# A nanobody against the toxin HigB-2, substitution by substitution

The surface this nanobody covered on the bacterial toxin HigB-2 was built from an N-terminal helix, a long C-terminal helix, and the strands and loops between them. It offered hydrophobic and aromatic side chains, bordered by polar and charged ones.

The target sequence: MKSVFVESTIFEKYRDEYLSDEEYRLFQAELMLNPKLGDVIQGTGGLRKIRVASKGKGKRGGSRIIYYFLDEKRRFYLLTIYGKNEMSDLNANQRKQLMAFMEAWRNEQS

The starting nanobody: EVQLVESGGGVVQPGGSLRLSCVASRITFGVILMAWYRQTPGNQRDWLATIDLLDKTKYADSVKGRFTVSRDNAKNTVYLQMNSLRPEDTALYYCRDDFFDYWGQGTLVTVSS

A model of the two together, with the target as the first chain:
């Protein structure tokens, strides 16, 4: 089964700061084998967070990627990437807004 | 359908400041993944700044330290605060919704004596 990866602008601009090309390739391969490997971020309409070993650090000390898997098209949308302790978790208002955004966006993908 | 409208452009002297706004209309959810670009005649659009769902930002080297992107999701608005403006910043400024791949029509910034 062939899958497609779509990078957001911020993911594209930051990727090389967090992942080597080989680390990115391994991450993509791992995700293609198990698209739902990342933990669901509750209340966001299906966004997932996954920890990725990066730049000589293990998964605990490496990078985090927020992504969405559009099952019917086998597409991964890579929304952002950040390091351990760089970003706060989404608050309740942000999660509610993301739910509405994701529902609207999915309706446009049909 | 999403519609993006930029505003806040105008004529300003070198060293001056402007704040651009980008309002997303016809939606009830916030602006999530947004970017600012600018374009001069005869050239491609140049990426300037981006802001993500976690308020993480990145800036092009040409504007880093002078421009700041921010967001007010309650107003479906993204801002570009531009300080220490130079004649080279004269351009048509666009916002882009990274997820829906929509562009605004642009707002003109002119920096001249």
């Amino acid at each position: 089964m062939k899958s497609v990866f779509v990078e957001s602008t911020i993911f594209e601009k930051y990727r090389d700061e967090y992942l080597s090309d080989e680390e990115y390739r391994l991450f993509q391969a791992e995700l293609m084998l198990n698209p739902k490997l990342g933990d669901v971020i509750q209340g966001t309409g299906g966004l997932r967070k996954i920890r990725v070993a990066s730049k000589g650090k293990g998964k605990r000390g490496g990078s985090r990627i927020i992504y969405y898997f559009l099952d019917e098209k086998r597409r991964f949308y890579l929304l952002t990437i950040y390091g351990k302790n760089e970003m706060s978790d989404l608050n309740a208002n942000q999660r509610k807004q993301l739910m509405a955004f994701m529902e609207a966006w999915r309706n446009e993908q049909s | 359908e999403v519609q993006l409208v930029e505003s806040g452009g105008g004529v300003v002297q070198p060293g001056g400041s402007l704040r651009l706004s980008c309002v997303a209309s016809r939606i009830t959810f916030g602006v999530i993944l947004m970017a600012w670009y600018r374009q001069t005649p005869g050239n491609q659009r140049d990426w300037l700044a981006t802001i993500d769902l976690l308020d993480k930002t990145k800036y092009a080297d040409s504007v880093k330290g002078r421009f700041t992107v921010s967001r007010d999701n309650a107003k479906n608005t993204v801002y570009l605060q531009m300080n220490s403006l130079r004649p080279e910043d004269t351009a048509l400024y666009y916002c882009r919704d990274d997820f829906f791949d929509y562009w605004g029509q642009g707002t003109l910034v002119t920096v001249s004596s």

Residues were numbered sequentially along each chain, without an antibody numbering scheme. Every structure and every verdict on binding came from computation, with no experiment behind it.

At the start, the binder's CDR1 lay against the target's C-terminal helix, CDR2 stretched from the N-terminal helix across the strands, and CDR3 reached both helices. A script chose the substitutions, all in the binder, and each mutant was compared with the working design, the best one up to that point.

## F29M/I32V

Relative to the starting design, F29M/I32V made an about equivalent predicted binder. In CDR1, F29 had rested against the target's A100 and F101, whereas methionine only grazed F101, A104 and E108. Valine at 32 kept isoleucine's contacts with the target's L98 and F101. This edge of the interface seemed to tolerate smaller hydrophobic side chains, and the working design stayed unchanged.

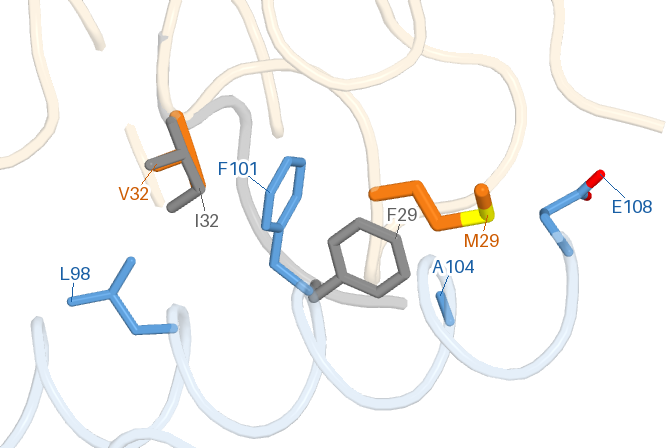
F29M/I32V near the target's L98, F101, A104 and E108, with the old binder laid onto the new pose, old side chains in gray, new ones in orange and target residues in blue. These views use one predicted model apiece and draw its polar contacts as dashes; the discussion ignores those that don't recur across predictions.

## T50K/D98N

The predicted effect of T50K/D98N on binding was severely detrimental. T50 in CDR2 had touched the target's T9 and I10, while D98 in CDR3 had hydrogen-bonded to the side chain and backbone of T9. The mutant could not be placed reliably, so its contacts were unknown. A long lysine may have crowded the site, or the neutral amide may have been a poorer hydrogen-bond acceptor. Neither was kept.

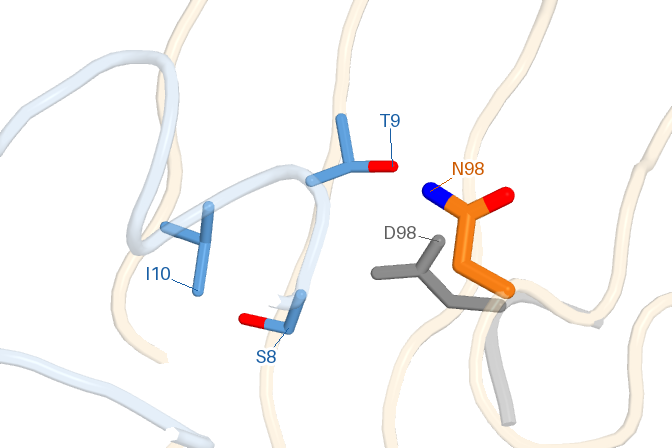
D98N beside the target's S8, T9 and I10, with the mutant laid onto the earlier design's pose.

## K56H

The modelling suggested that K56H hindered recognition of the target. This CDR2 lysine had lain along the target's I10 and Y14, hydrogen-bonded to Y18 and formed a salt bridge with E86. Histidine merely brushed Y82, E86 and M87, and the binder's T57 lost its backbone hydrogen bond to the target's Y14. The shorter, mostly neutral ring probably lacked both the reach and the charge, and lysine stayed.

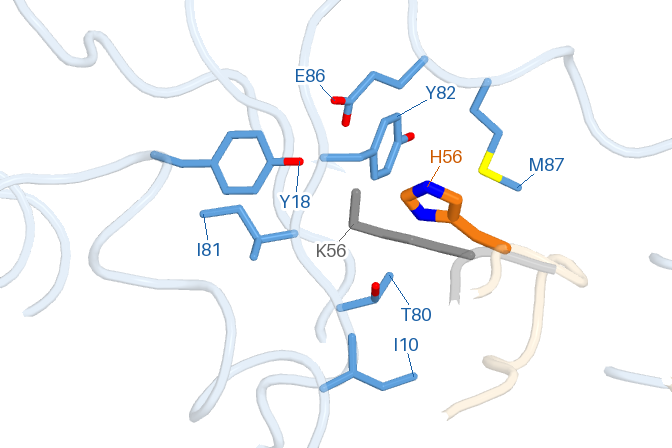
K56H among the target's I10, Y18, Y82, E86 and M87.

## F29W/K56M

Once F29W/K56M was made, the computed interaction was badly undermined. Tryptophan kept the contacts with the target's A100 and F101 and added A104. Methionine settled against the target's Y82, E86 and M87, without the salt bridge or the hydrogen bond to Y18. Given K56H, losing the amine was the likelier cause, although tryptophan could not be cleared. Both were dropped.

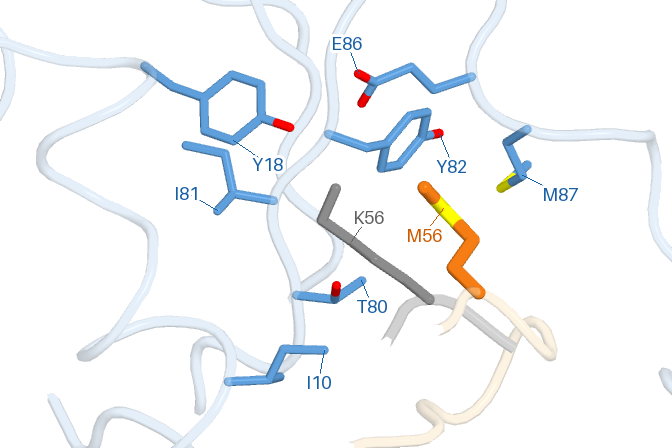
K56M near the target's I10, Y18, Y82, E86 and M87.

## F29Y/F100Y

Against the working design, F29Y/F100Y came out stronger in the prediction. Residue 29 shifted from the target's A100 and F101 to Q97 and A100. In CDR3, Y100 met the target's F101, W105 and E108, just as phenylalanine had. Tyrosine may have suited these sites by keeping a ring while offering a hydroxyl to polar neighbours, but neither showed a new hydrogen bond, and the credit could not be divided. This became the working design.

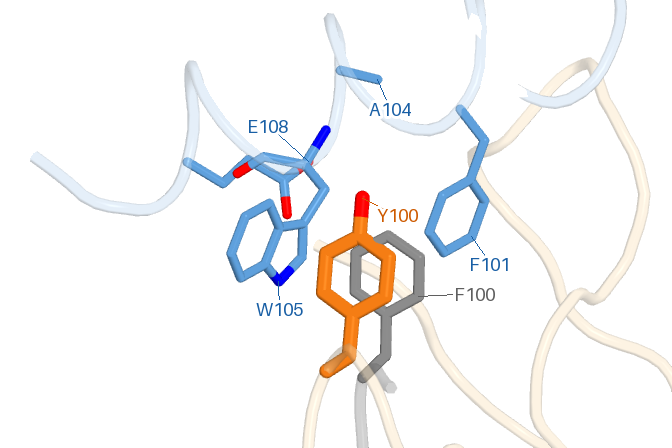
F100Y against the target's F101, A104, W105 and E108.

## F99Y

The F99Y mutant was predicted to bind far less tightly than the working design. F99 in CDR3 had nestled among the target's L79, F101, M102 and W105, with its backbone hydrogen-bonded to W105. Tyrosine reached the target's Y77 but lost M102 and that bond. The pocket apparently had little room for an added hydroxyl, so phenylalanine remained.

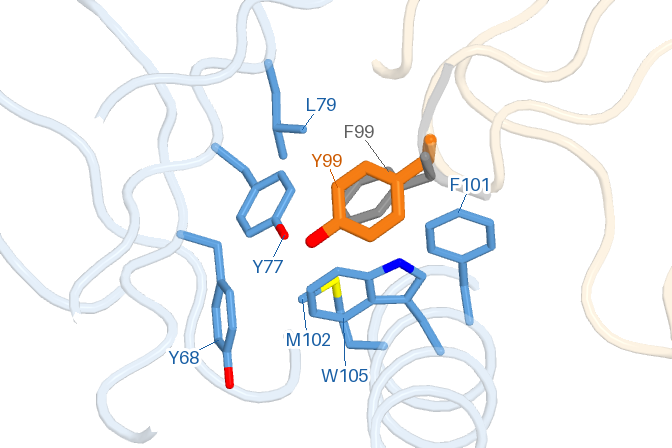
F99Y among the target's Y77, L79, F101, M102 and W105.

## T50I/F99H

Relative to the working design, T50I/F99H made a poorer predicted binder. Isoleucine touched the target's T9 and I10 as threonine had. Histidine gave up the target's L79 and M102, lying instead by F101, A104 and W105 and hydrogen-bonding to the W105 backbone. The binder's D52 also lost its hydrogen bond to the target's T80. A polar ring withdrawing from a hydrophobic pocket was a plausible cause, though not an isolated one, and the pair was discarded.

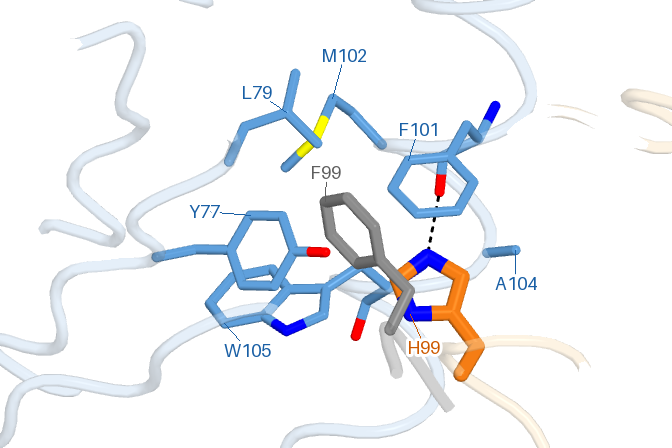
F99H near the target's L79, F101, M102, A104 and W105.

## D52T/Y100V

The computed effect of D52T/Y100V was strongly detrimental. D52 in CDR2 had touched the target's I10 and hydrogen-bonded to T80, while Y100 had covered F101, W105 and E108. No trustworthy arrangement emerged for the mutant. Removing either the carboxylate or the broad aromatic face could have been responsible, and both original residues stayed.

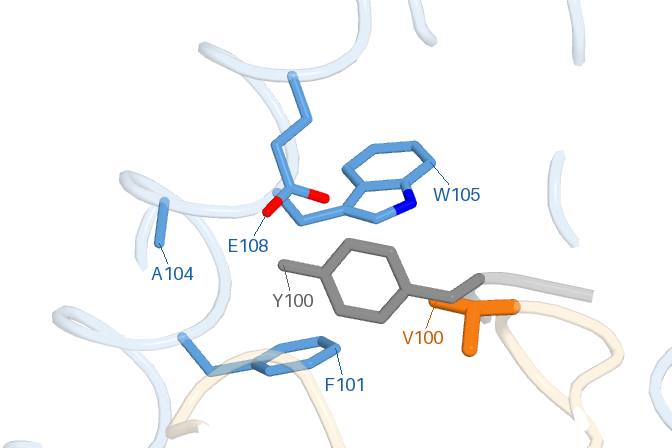
Y100V with the target's F101, A104, W105 and E108.

## D52E/K56Y

The modelling suggested that D52E/K56Y greatly hindered recognition, and again the binder's placement was uncertain. Glutamate kept the charge at 52, but its extra length may have spoiled the hydrogen bond to the target's T80. Tyrosine could not reproduce lysine's salt bridge with the target's E86, in keeping with the earlier losses at 56. Neither was carried forward.

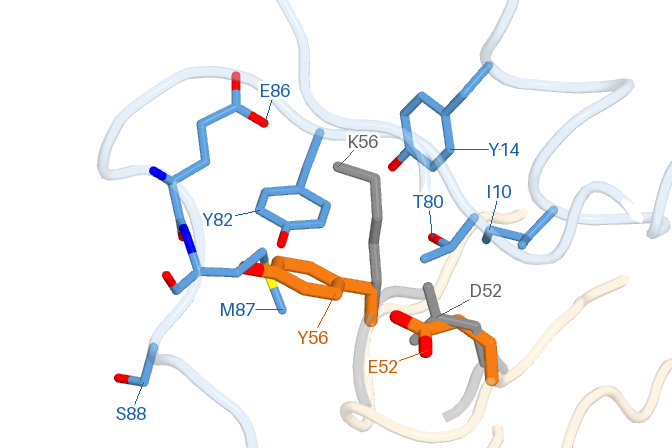
D52E/K56Y near the target's I10, Y14, T80, Y82 and E86, with the mutant laid onto the earlier design's pose.

## F99K

Once F99K was made, the predicted interaction was sharply weakened. Lysine stayed near the target's F101 and W105 and formed a salt bridge with E108, but abandoned L79 and M102. An ion pair at the surface apparently could not repay the loss of hydrophobic packing. Like tyrosine and histidine, lysine had let go of the target's M102, and F99 was retained.

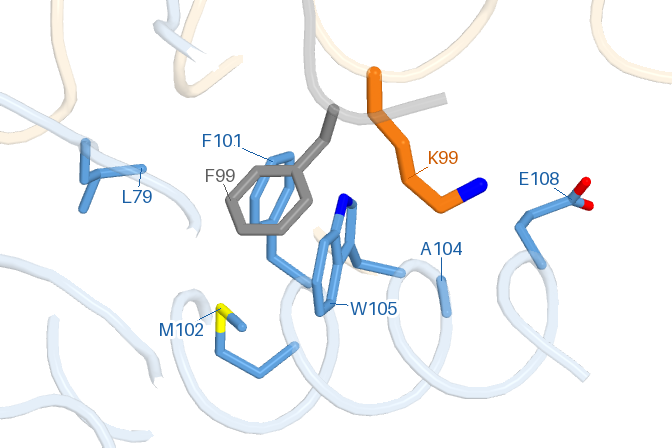
F99K near the target's L79, F101, M102, W105 and E108.

## L53F/L54Y

Set against the working design, L53F/L54Y was computed to be stronger. In CDR2, F53 kept leucine's contacts with the target's I66, T80 and L98 and added L79. Y54 traded the target's I66 for T80, kept Y82, M87 and L90, and hydrogen-bonded to Y82. Elsewhere, the binder's K56 gained a hydrogen bond to the target's I81 backbone, and Y100 gained one to E108. The larger rings probably filled this mostly hydrophobic surface better, and they entered the working design together.

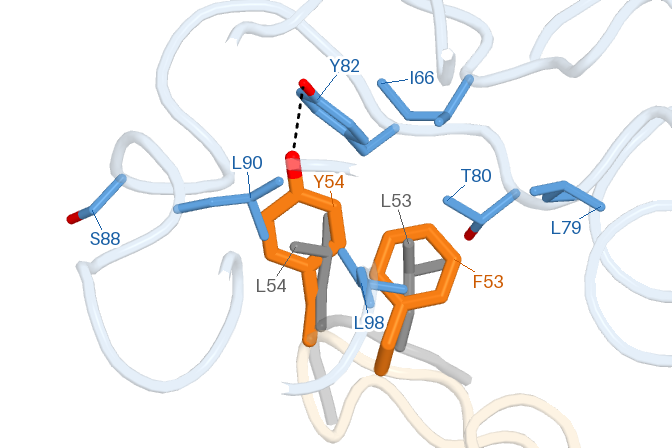
L53F/L54Y against the target's I66, L79, T80, Y82, L90 and L98.

## Y29K/L33Y

The Y29K/L33Y mutant was expected to bind much less tightly. Lysine left the target's A100 and F101, kept A104 and formed a salt bridge with E108. Y33, also in CDR1, kept leucine's contact with the target's L79, hydrogen-bonded to its backbone and reached I10. However, the binder's W47 and T50 lost the target's T9, and Y54 lost its bond to Y82. Either the missing ring at 29 or the added bulk at 33 may have shifted the binder. Both were rejected.

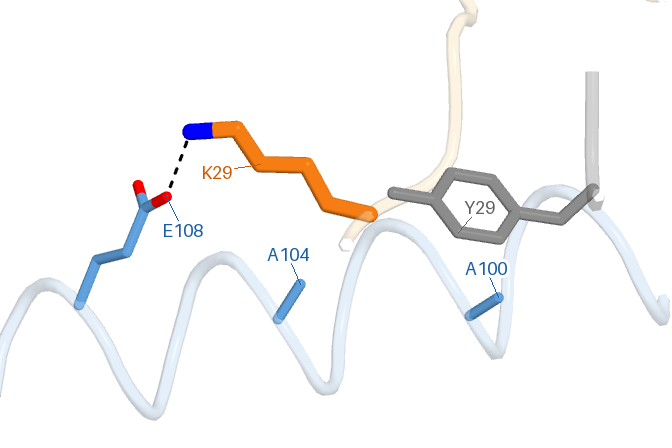
Y29K near the target's A100, A104 and E108, with the old binder laid onto the new pose.

## L33S

Relative to the working design, L33S made a roughly equivalent predicted binder. Serine gave up the target's L79 and only skimmed S8, suggesting that leucine contributed little. The binder's K56 also lost its salt bridge and Y54 its bond to the target's Y82, while Y54 and K58 found hydrogen bonds to the target backbone, perhaps in compensation. Leucine stayed.

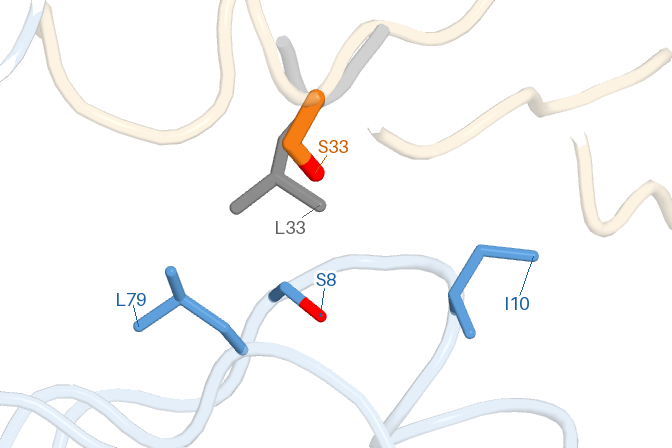
L33S near the target's S8, I10 and L79.

## T50S

The effect of T50S on predicted binding was essentially neutral. Without threonine's methyl group, serine kept the target's I10 but lost T9, which gained a hydrogen bond from the binder's framework Y37. A small polar residue seemed sufficient here, and the working design kept threonine.

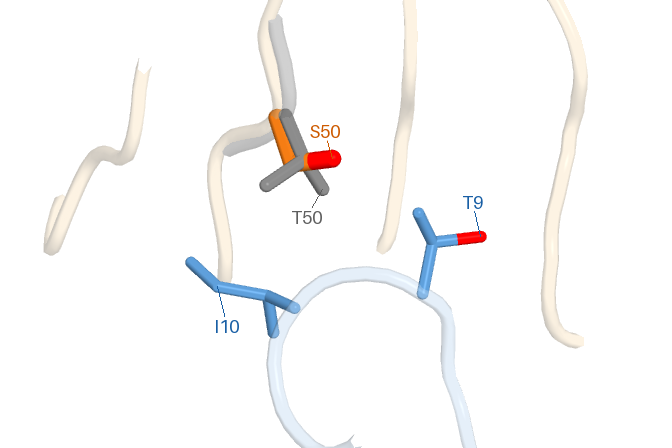
T50S beside the target's T9 and I10.

## D97N

The modelling suggested that D97N enhanced recognition. Both aspartate and asparagine at this CDR3 position made only glancing contact with the target's F101, so direct contacts did not explain the gain. The binder's I27 newly met the target's A104 and W105, and Y29 met Q97, while I32 lost L98. Removing a charge near a hydrophobic surface may have let the loops settle differently. D97N joined the working design.

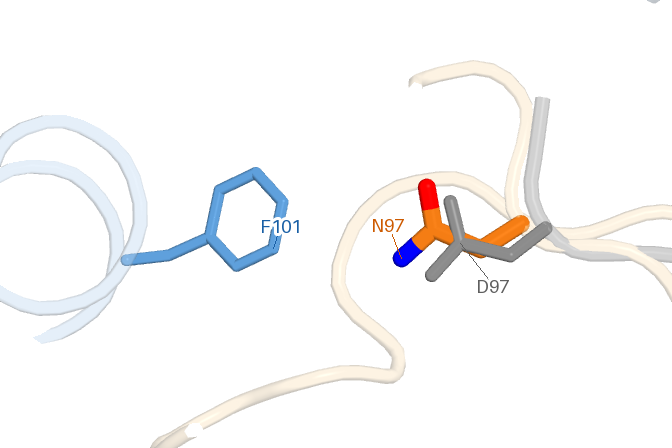
D97N near the target's F101.

## I32M/Y54Q

Once I32M/Y54Q was made, the modelled interaction was undermined. Methionine extended residue 32's reach from the target's F101 to Q97 and L98. Glutamine kept the target's M87 and L90 but lost I66, T80 and Y82, hydrogen bond included. Losing the ring was the more plausible cause, though the two were not separated, and neither was kept.

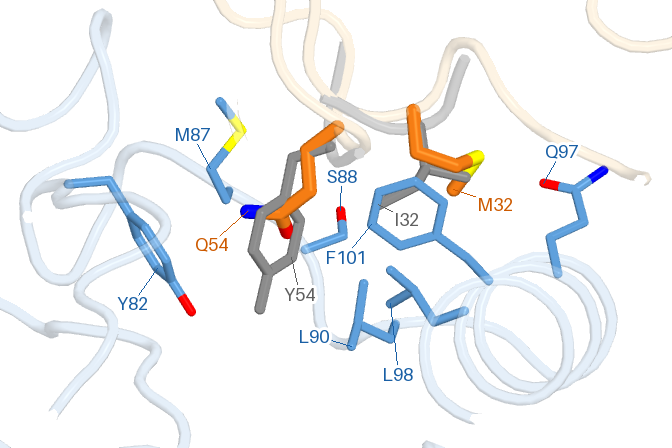
I32M/Y54Q near the target's Y82, M87, L90, Q97, L98 and F101.

## What HigB-2 asked of a binder

The best design carried F29Y/L53F/L54Y/D97N/F100Y. It was predicted to bind far better than the starting nanobody, and its interface was modelled with confidence.

The final sequence: EVQLVESGGGVVQPGGSLRLSCVASRITYGVILMAWYRQTPGNQRDWLATIDFYDKTKYADSVKGRFTVSRDNAKNTVYLQMNSLRPEDTALYYCRNDFYDYWGQGTLVTVSS

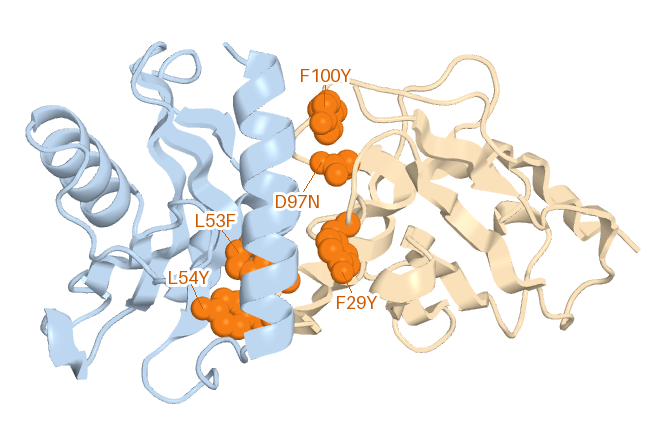
The whole final complex, with the target in pale blue, the binder in pale orange and the side chains that differed from the start as orange spheres.

The predictions favored phenylalanine at binder position 99, among the target's L79, F101, M102 and W105, and lysine at 56, reaching the target's Y18 and E86. These were the clearest preferences, since single substitutions at either were costly. They also favored aromatic rings at 53 and 54 over the target's strands and adjoining loop, and tyrosines at 29 and 100 along its C-terminal helix, though each pair was gained together. Neutral asparagine was preferred to aspartate at 97.

The binder's D52 and D98, hydrogen-bonded to the target's T80 and T9, looked worth preserving, although they were changed only alongside other residues. Positions 32, 33 and 50 tolerated smaller side chains. The predictions argued against polar groups at 99, uncharged replacements at 56, and giving up hydrophobic packing for a salt bridge to the target's E108.